Sequence changes in a nanobody modelled against an archaeal PemK/MazF family toxin

Target, a toxin of a type II toxin-antitoxin system: MRYVGQHRLIYLWCNILAVKWKNFKTKFKEIWQVDVTYTDTQSHEQKGLRPCLIIKEFKTGYMVLVIPFTGELGAERFPYTTKIEKSKENGLDSDSIALVFQMKSISKKRFKYKRGKISSNKYNNIEIHIKNIFSLM

Starting binder, a 118-residue nanobody: QVQLQESGGGLVQAGGSLRLSCAASGSSVSSRTMGWYRQAPGKEREFVAAILSNGGANYADSVKGRFTISRDNAKNTVYLQMNSLKPEDTAVYYCAVDRSDRFWGQYWGQGTQVTVSS

Predicted structure:
Amino acid sequence: MRYVGQHRLIYLWCNILAVKWKNFKTKFKEIWQVDVTYTDTQSHEQKGLRPCLIIKEFKTGYMVLVIPFTGELGAERFPYTTKIEKSKENGLDSDSIALVFQMKSISKKRFKYKRGKISSNKYNNIEIHIKNIFSLM
Amino acid sequence: QVQLQESGGGLVQAGGSLRLSCAASGSSVSSRTMGWYRQAPGKEREFVAAILSNGGANYADSVKGRFTISRDNAKNTVYLQMNSLKPEDTAVYYCAVDRSDRFWGQYWGQGTQVTVSS
Repeated sequence: MRYVGQHRLIYLWCNILAVKWKNFKTKFKEIWQVDVTYTDTQSHEQKGLRPCLIIKEFKTGYMVLVIPFTGELGAERFPYTTKIEKSKENGLDSDSIALVFQMKSISKKRFKYKRGKISSNKYNNIEIHIKNIFSLM
Repeated sequence: QVQLQESGGGLVQAGGSLRLSCAASGSSVSSRTMGWYRQAPGKEREFVAAILSNGGANYADSVKGRFTISRDNAKNTVYLQMNSLKPEDTAVYYCAVDRSDRFWGQYWGQGTQVTVSS
């Protein structure tokens, strides 16, 4: 019976994840400061502590789908990017470029603090890029 | 380009208070996010508090309600008021300023020791 098996898994999951998971929750359209450095990021991928846009926190509460930002404004010339001007509401220190093509799933362990929220207009632009990347209508 | 100097650490009994200061020099930090991090022996450096350029403050769950971050832009200084200190708050406390250039990351101070005895 699925309930009996899930009861044991839920108990173990709560013990293992309780300390890490209870530190915070993320919400859709928030911008957080995140350490995106990986051991395998010797490539052109963005590295270091940087702002990231929250797309989806998965139900496990451990992994979050994010879009990283760069301060390199020349990146706007590449496809699947969106410029985000700093504002009071988004909490950015400077204008940034959202690198939609670098969307990735990252552990909440790498999240440091919340900066703010993106405007609906800018999110709509990003959503168009997401749909185009996945050939969705 | 930015140099950060922490002060105000020391030995304090559990339940006590300390106020840390971080003076920035080399350039103004009023438009930049400033933060406090801490590292206990044998542990990873962890986030404590940040104050954003828009004035918003953020805290780690372990310090919410006990610690307060503030800044004085005229003095180019950020503060961490630490109340109701616990032995688990014992660590080296580091001030950091977020970079806003194309490489992101942080400039760091040298750290100040905080020791909370039981």

The site comprises target strand residues Q33, L49–P51, F69, T70, S96 and K112–G116, with loop residues Q46, G71, E72, K88, E89 and G91–S94. Numbering is sequential along each chain, without an antibody scheme. All structures and outcomes are computed, not measured: effects on binding are inferred by scoring predicted complexes. Each mutant is made from and compared with the incumbent, the best design so far. Residues belong to the binder unless assigned to the target.

(1) N54Q, R102L. N54 in CDR2 hydrogen-bonds to the target K88 backbone, and R102 in CDR3 rests against target E72. The mutant is inferior by the score. Q54 lies against target S87 and K88 without the hydrogen bond, and L102 only grazes target E72. Either weakened polar contact could be responsible.

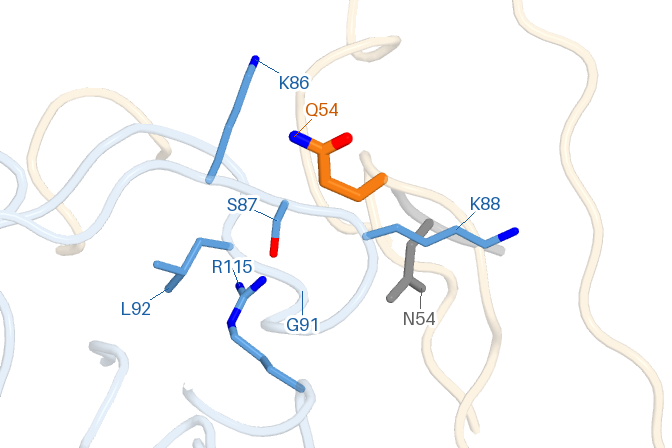
N54Q near target K88, with the old side chain gray, the new one orange and target residues blue. Here and below, any dashes link polar atoms that lie close in one sampled model; the text counts only contacts that most of the models share.

(2) D98G, D101R. In CDR3, D98 hydrogen-bonds to target Y113 and forms a salt bridge with target R115; D101 brushes target G71. The score is essentially unchanged, and the incumbent stays. G98 makes no stable contact and R101 remains peripheral, suggesting that the salt bridge is dispensable.

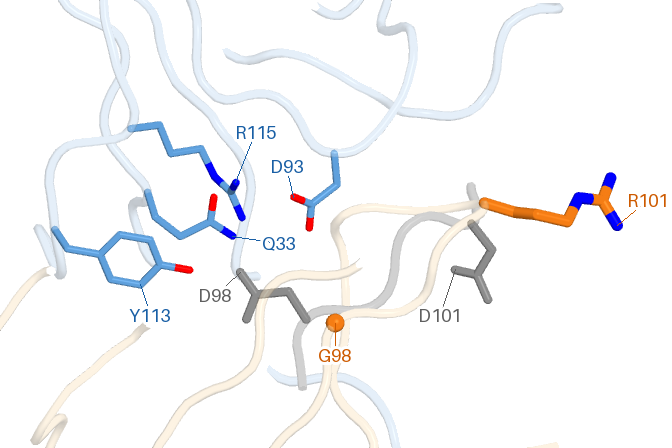
D98G and D101R, with target Q33, D93, Y113 and R115.

(3) S53D, R102E, F103M. S53 in CDR2 hydrogen-bonds to target D93, R102 contacts target E72, and F103 skims target R50. The modelled interface deteriorates severely, leaving no reliable binding geometry. D53 and E102 would each face an acidic target residue, so repulsion is a plausible cause.

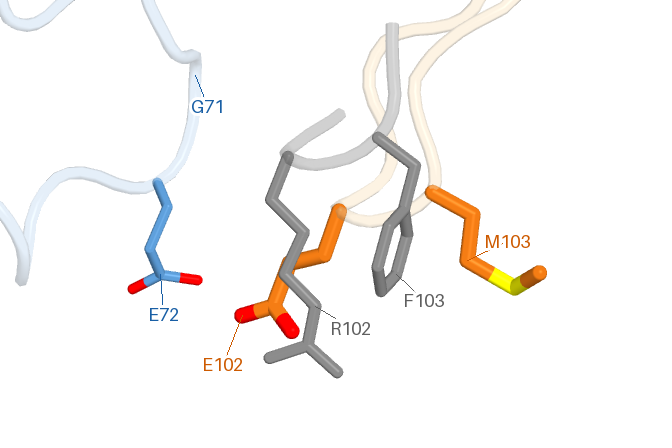
R102E and F103M overlaid on the incumbent's pose, beside target G71 and E72.

(4) L52I, R102F. L52 in CDR2 lies against target Y113 and R115, and R102 against target E72. By the score, this mutant is inferior. Both new residues keep the same partners and S53 gains contacts, so the contacts do not explain the decline.

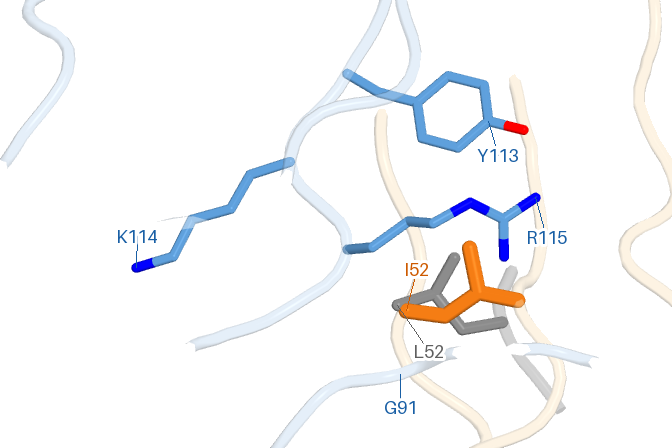
L52I beside target Y113 and R115.

(5) S53H, D98T. S53 bonds to target D93, and D98 to target Y113 and R115. The mutant scores level with the incumbent and is not kept. H53 leans on target D93 and hydrogen-bonds to the target L92 backbone, while T98 makes only glancing contacts. Again the salt bridge seems expendable, unless H53 compensates.

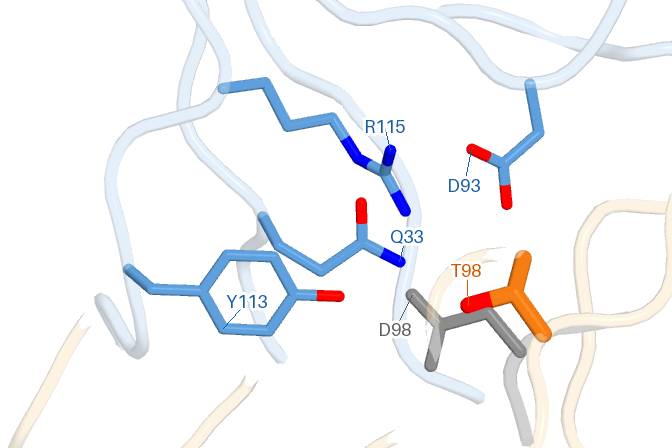
D98T among target Q33, D93, Y113 and R115.

(6) T33R, D101M. T33 in CDR1 hydrogen-bonds to target D93 and R115 and touches target Y113; D101 brushes target G71. The result is far inferior by the score, and the complex cannot be modelled with confidence. Arginine probably overfills the space around threonine and brings positive charge near target R115, although D101M may contribute.

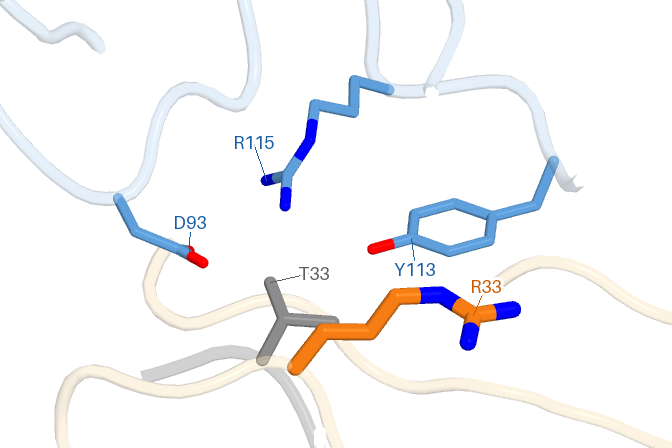
T33R with target D93, Y113 and R115.

(7) L52Y, N54P. L52 contacts target Y113 and R115, and N54 bonds to the target K88 backbone. The modelled interface deteriorates sharply, with no dependable placement of the binder. Tyrosine may be too bulky here, or proline may distort CDR2.

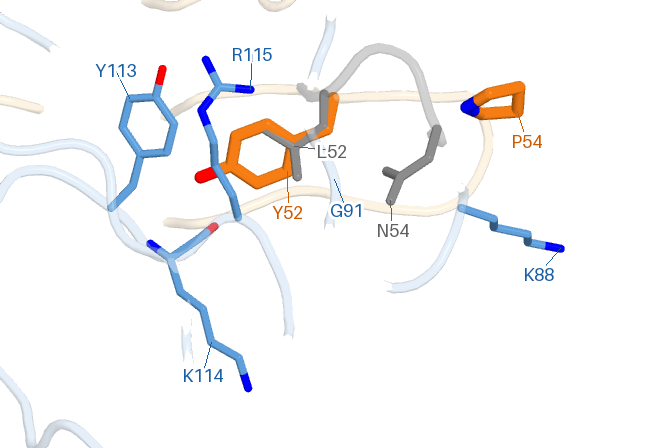
L52Y and N54P overlaid on the incumbent's pose, near target K88, Y113 and R115.

(8) F103D, W104Y. In CDR3, F103 scarcely reaches target R50, while W104 lies across target R50, P51, T70 and G71. The modelled interface improves, and both changes are carried forward. D103 forms a salt bridge with target R50 and hydrogen-bonds to target T70 and the G71 backbone. Y104 keeps the tryptophan's partners, reaches target F69 and hydrogen-bonds to target S96. The pair appears to add polar complementarity while preserving aromatic packing.

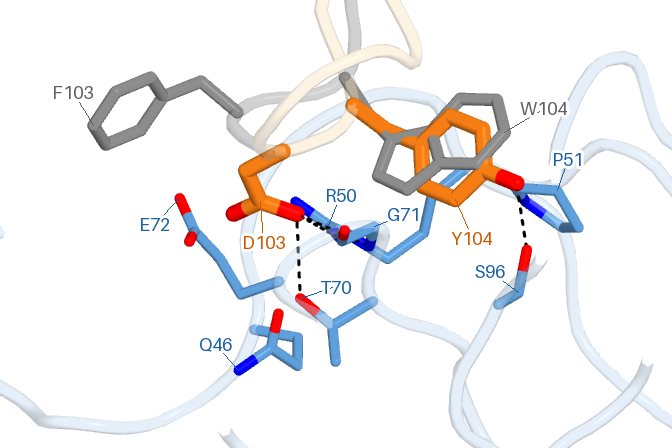
W104Y and F103D with target R50, P51, T70, G71 and S96.

(9) N58Y, D103K. N58 in CDR2 touches target Y113 and hydrogen-bonds to the target K114 backbone; D103 pairs with target R50. The score marks this mutant as inferior. Y58 contacts target Y113 and K114 without the hydrogen bond, and K103 has no stable partner. Placing lysine near target R50, at the cost of the aspartate's bonds, is a likely factor.

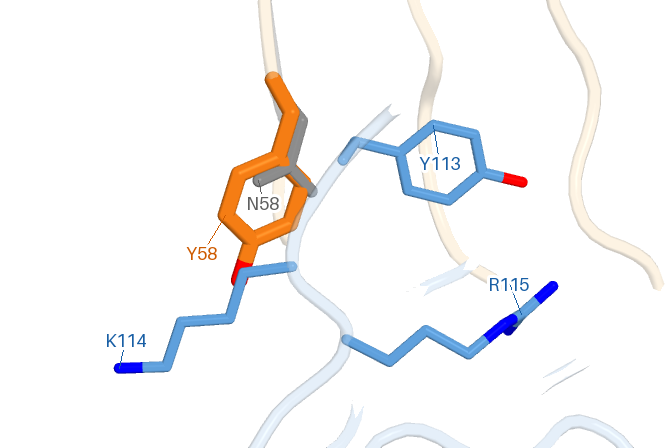
N58Y beside target Y113, K114 and R115.

(10) R32N, D98E, Q106A. R32 in CDR1 grazes target D93. In this incumbent D98 bonds to target Q33 and R115 but sits near the like charge of target D93. Q106 in CDR3 touches target L49 and bonds to its backbone. The mutant is superior by the score and becomes the incumbent. E98 hydrogen-bonds to target Q33 and Y113 and lies against target L49 and Y113. N32 stays marginal, A106 still touches target L49, and framework Y37 gains contact with target K112. Glutamate's longer reach may relieve repulsion from target D93, but no change is tested alone.

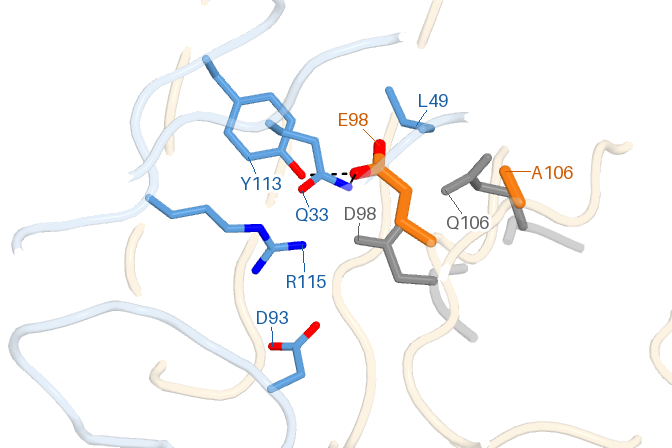
D98E and Q106A with target Q33, L49, D93, Y113 and R115.

(11) S31G, R102Q, D103E. S31 in CDR1 brushes target D93, R102 shares a backbone hydrogen bond with target E72, and D103 engages target R50, T70 and E72. The modelled interface is comparable, and the incumbent stands. G31 and Q102 are peripheral, and E103 keeps only the salt bridge. Either acid apparently serves at 103.

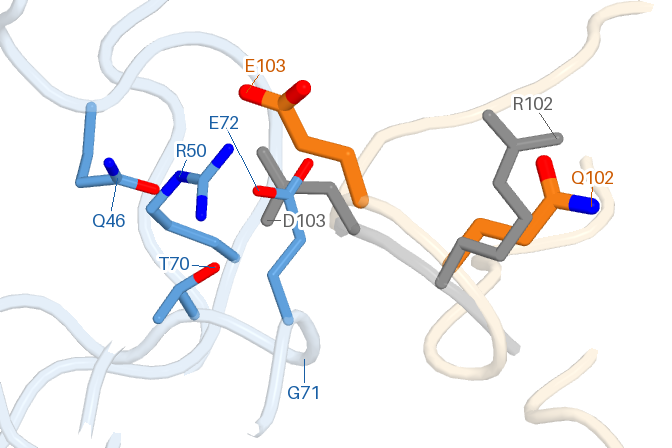
D103E and R102Q near target R50, T70 and E72.

(12) E98D, D103Y, Y104L. E98 bonds to target Q33 and Y113, D103 to target R50 and T70, and Y104 covers the patch around target P51 and F69. The modelled interface deteriorates. D98 retains only target Y113, Y103 makes fleeting contacts, and L104 loses its hold. CDR3 has probably given up too much of its anchorage.

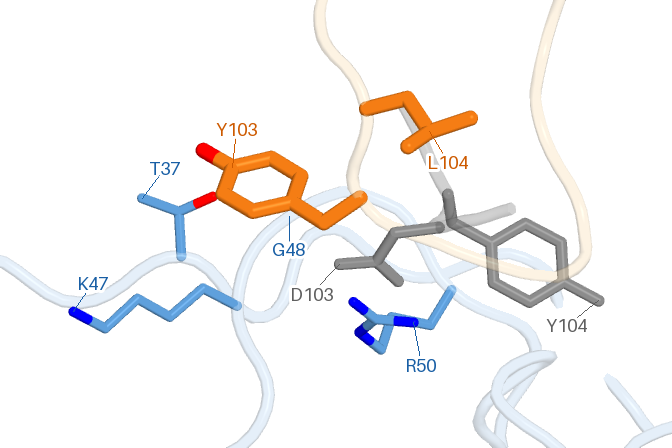
Y104L and D103Y near target K47, G48 and R50, with the old binder overlaid on the new pose.

(13) T33K, N58D. T33 bonds to target D93 and R115, and N58 to the target K114 backbone. By the score the mutant is greatly inferior, and its position on the target is uncertain. As in mutant 6, a long cation seems ill suited to position 33, though N58D cannot be excluded.

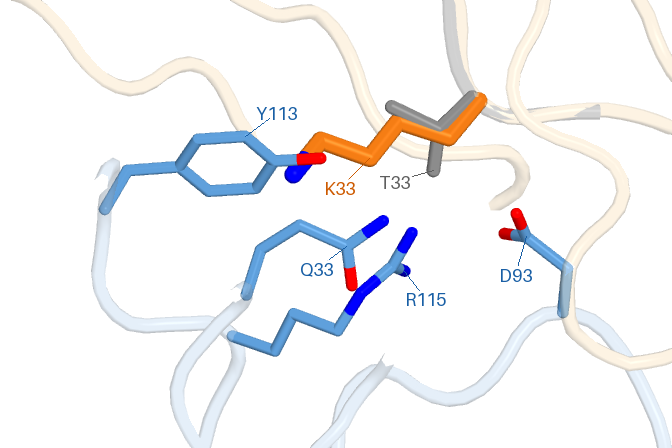
T33K overlaid on the incumbent's pose, with target D93, Y113 and R115.

(14) S53D, E98K. S53 hydrogen-bonds to target D93, and E98 to target Q33 and Y113. A large deterioration of the modelled interface follows. D53 gains a salt bridge with target K86 but lies close to target D93. K98 turns to target D93 and S94, and D103 loses its salt bridge. Repulsion at 53 would fit mutant 3 as well, and the charge reversal at 98 may add to it.

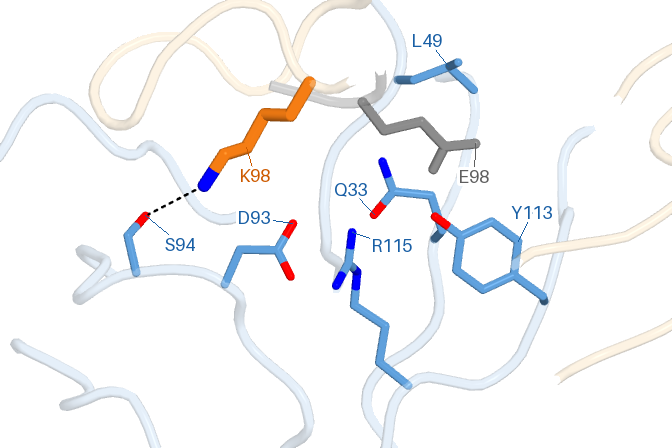
E98K with target Q33, D93, S94, Y113 and R115.

(15) S53N, Y104F. S53 bonds to target D93; Y104 covers its patch and bonds to target R50 and S96. The score hardly moves, and neither change is kept. N53 still bonds to target D93. F104 preserves the packing without the hydrogen bonds, and the D103 salt bridge lapses while R102 gains backbone bonds. The ring at 104 seems to matter more than its hydroxyl.

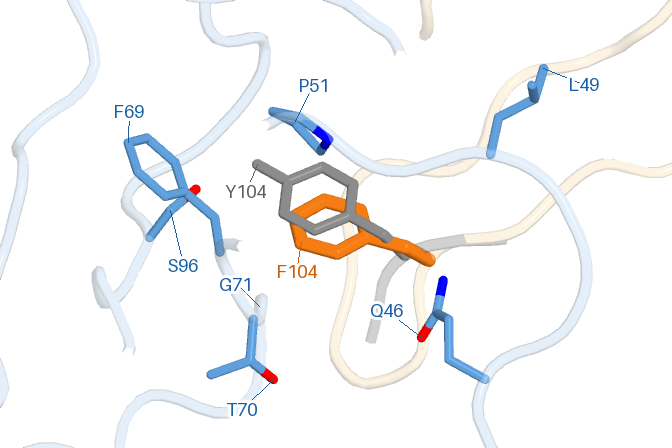
Y104F with target P51, F69, T70, G71 and S96.

(16) G56R, S100R. G56 in CDR2 has no lasting contact, and S100 in CDR3 hydrogen-bonds to target S94. This mutant is superior by the score, and both changes are retained. R56 hydrogen-bonds to the backbones of target K88 and R115. R100 finds no stable partner, but R99 takes over target S94. The reach of R56 to backbone carbonyls is the likelier benefit, though it is not isolated.

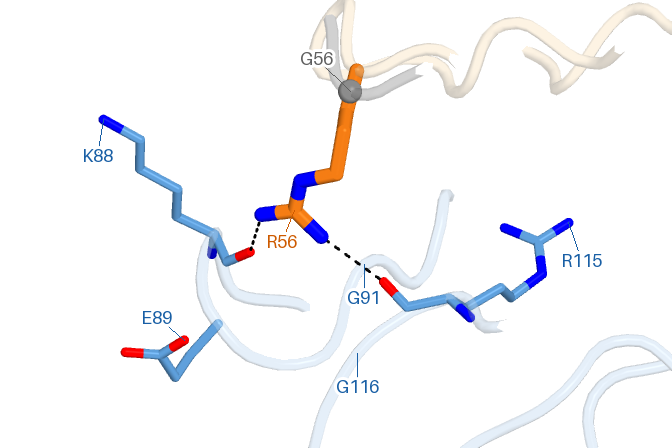
G56R with target K88, E89, G91, R115 and G116.

Mutant 16 is the best design overall, carrying R32N, G56R, D98E, S100R, F103D, W104Y and Q106A. Its interface is confidently predicted and is far superior to the starting one by the score.

Final binder: QVQLQESGGGLVQAGGSLRLSCAASGSSVSSNTMGWYRQAPGKEREFVAAILSNGRANYADSVKGRFTISRDNAKNTVYLQMNSLKPEDTAVYYCAVERRDRDYGAYWGQGTQVTVSS

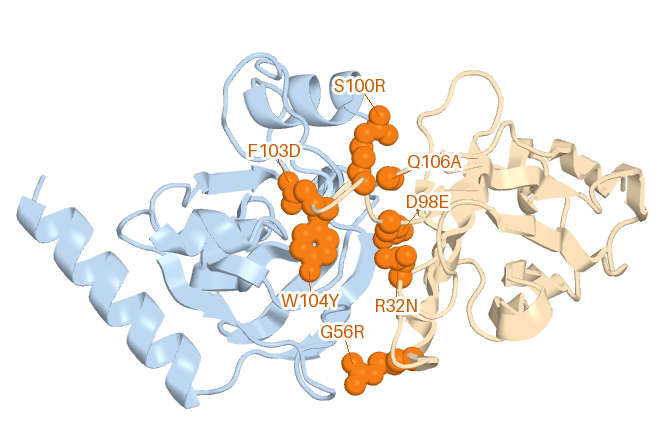
The final complex, with the target pale blue, the binder pale orange and side chains that differ from the start as orange spheres.

The predictions favor a binder that holds two neighbouring patches. Around target D93, Y113 and R115, they favor a small hydrogen-bonding threonine at 33, an uncharged polar residue at 53, glutamate at 98, and nonpolar packing from F47, A50 and L52. Arginine at 56 extends this patch to the target K88 backbone. Around target R50, P51 and F69–G71, they favor an acid at 103 and an aromatic ring at 104, with G105 bonding to the target L49 backbone.

Although every change is tested in combination, the predictions argue against long cations at 33, aspartate at 53, lysine at 98 or 103, leucine at 104, hydrophobic or acidic residues at 102, and tyrosine at 52 together with proline at 54.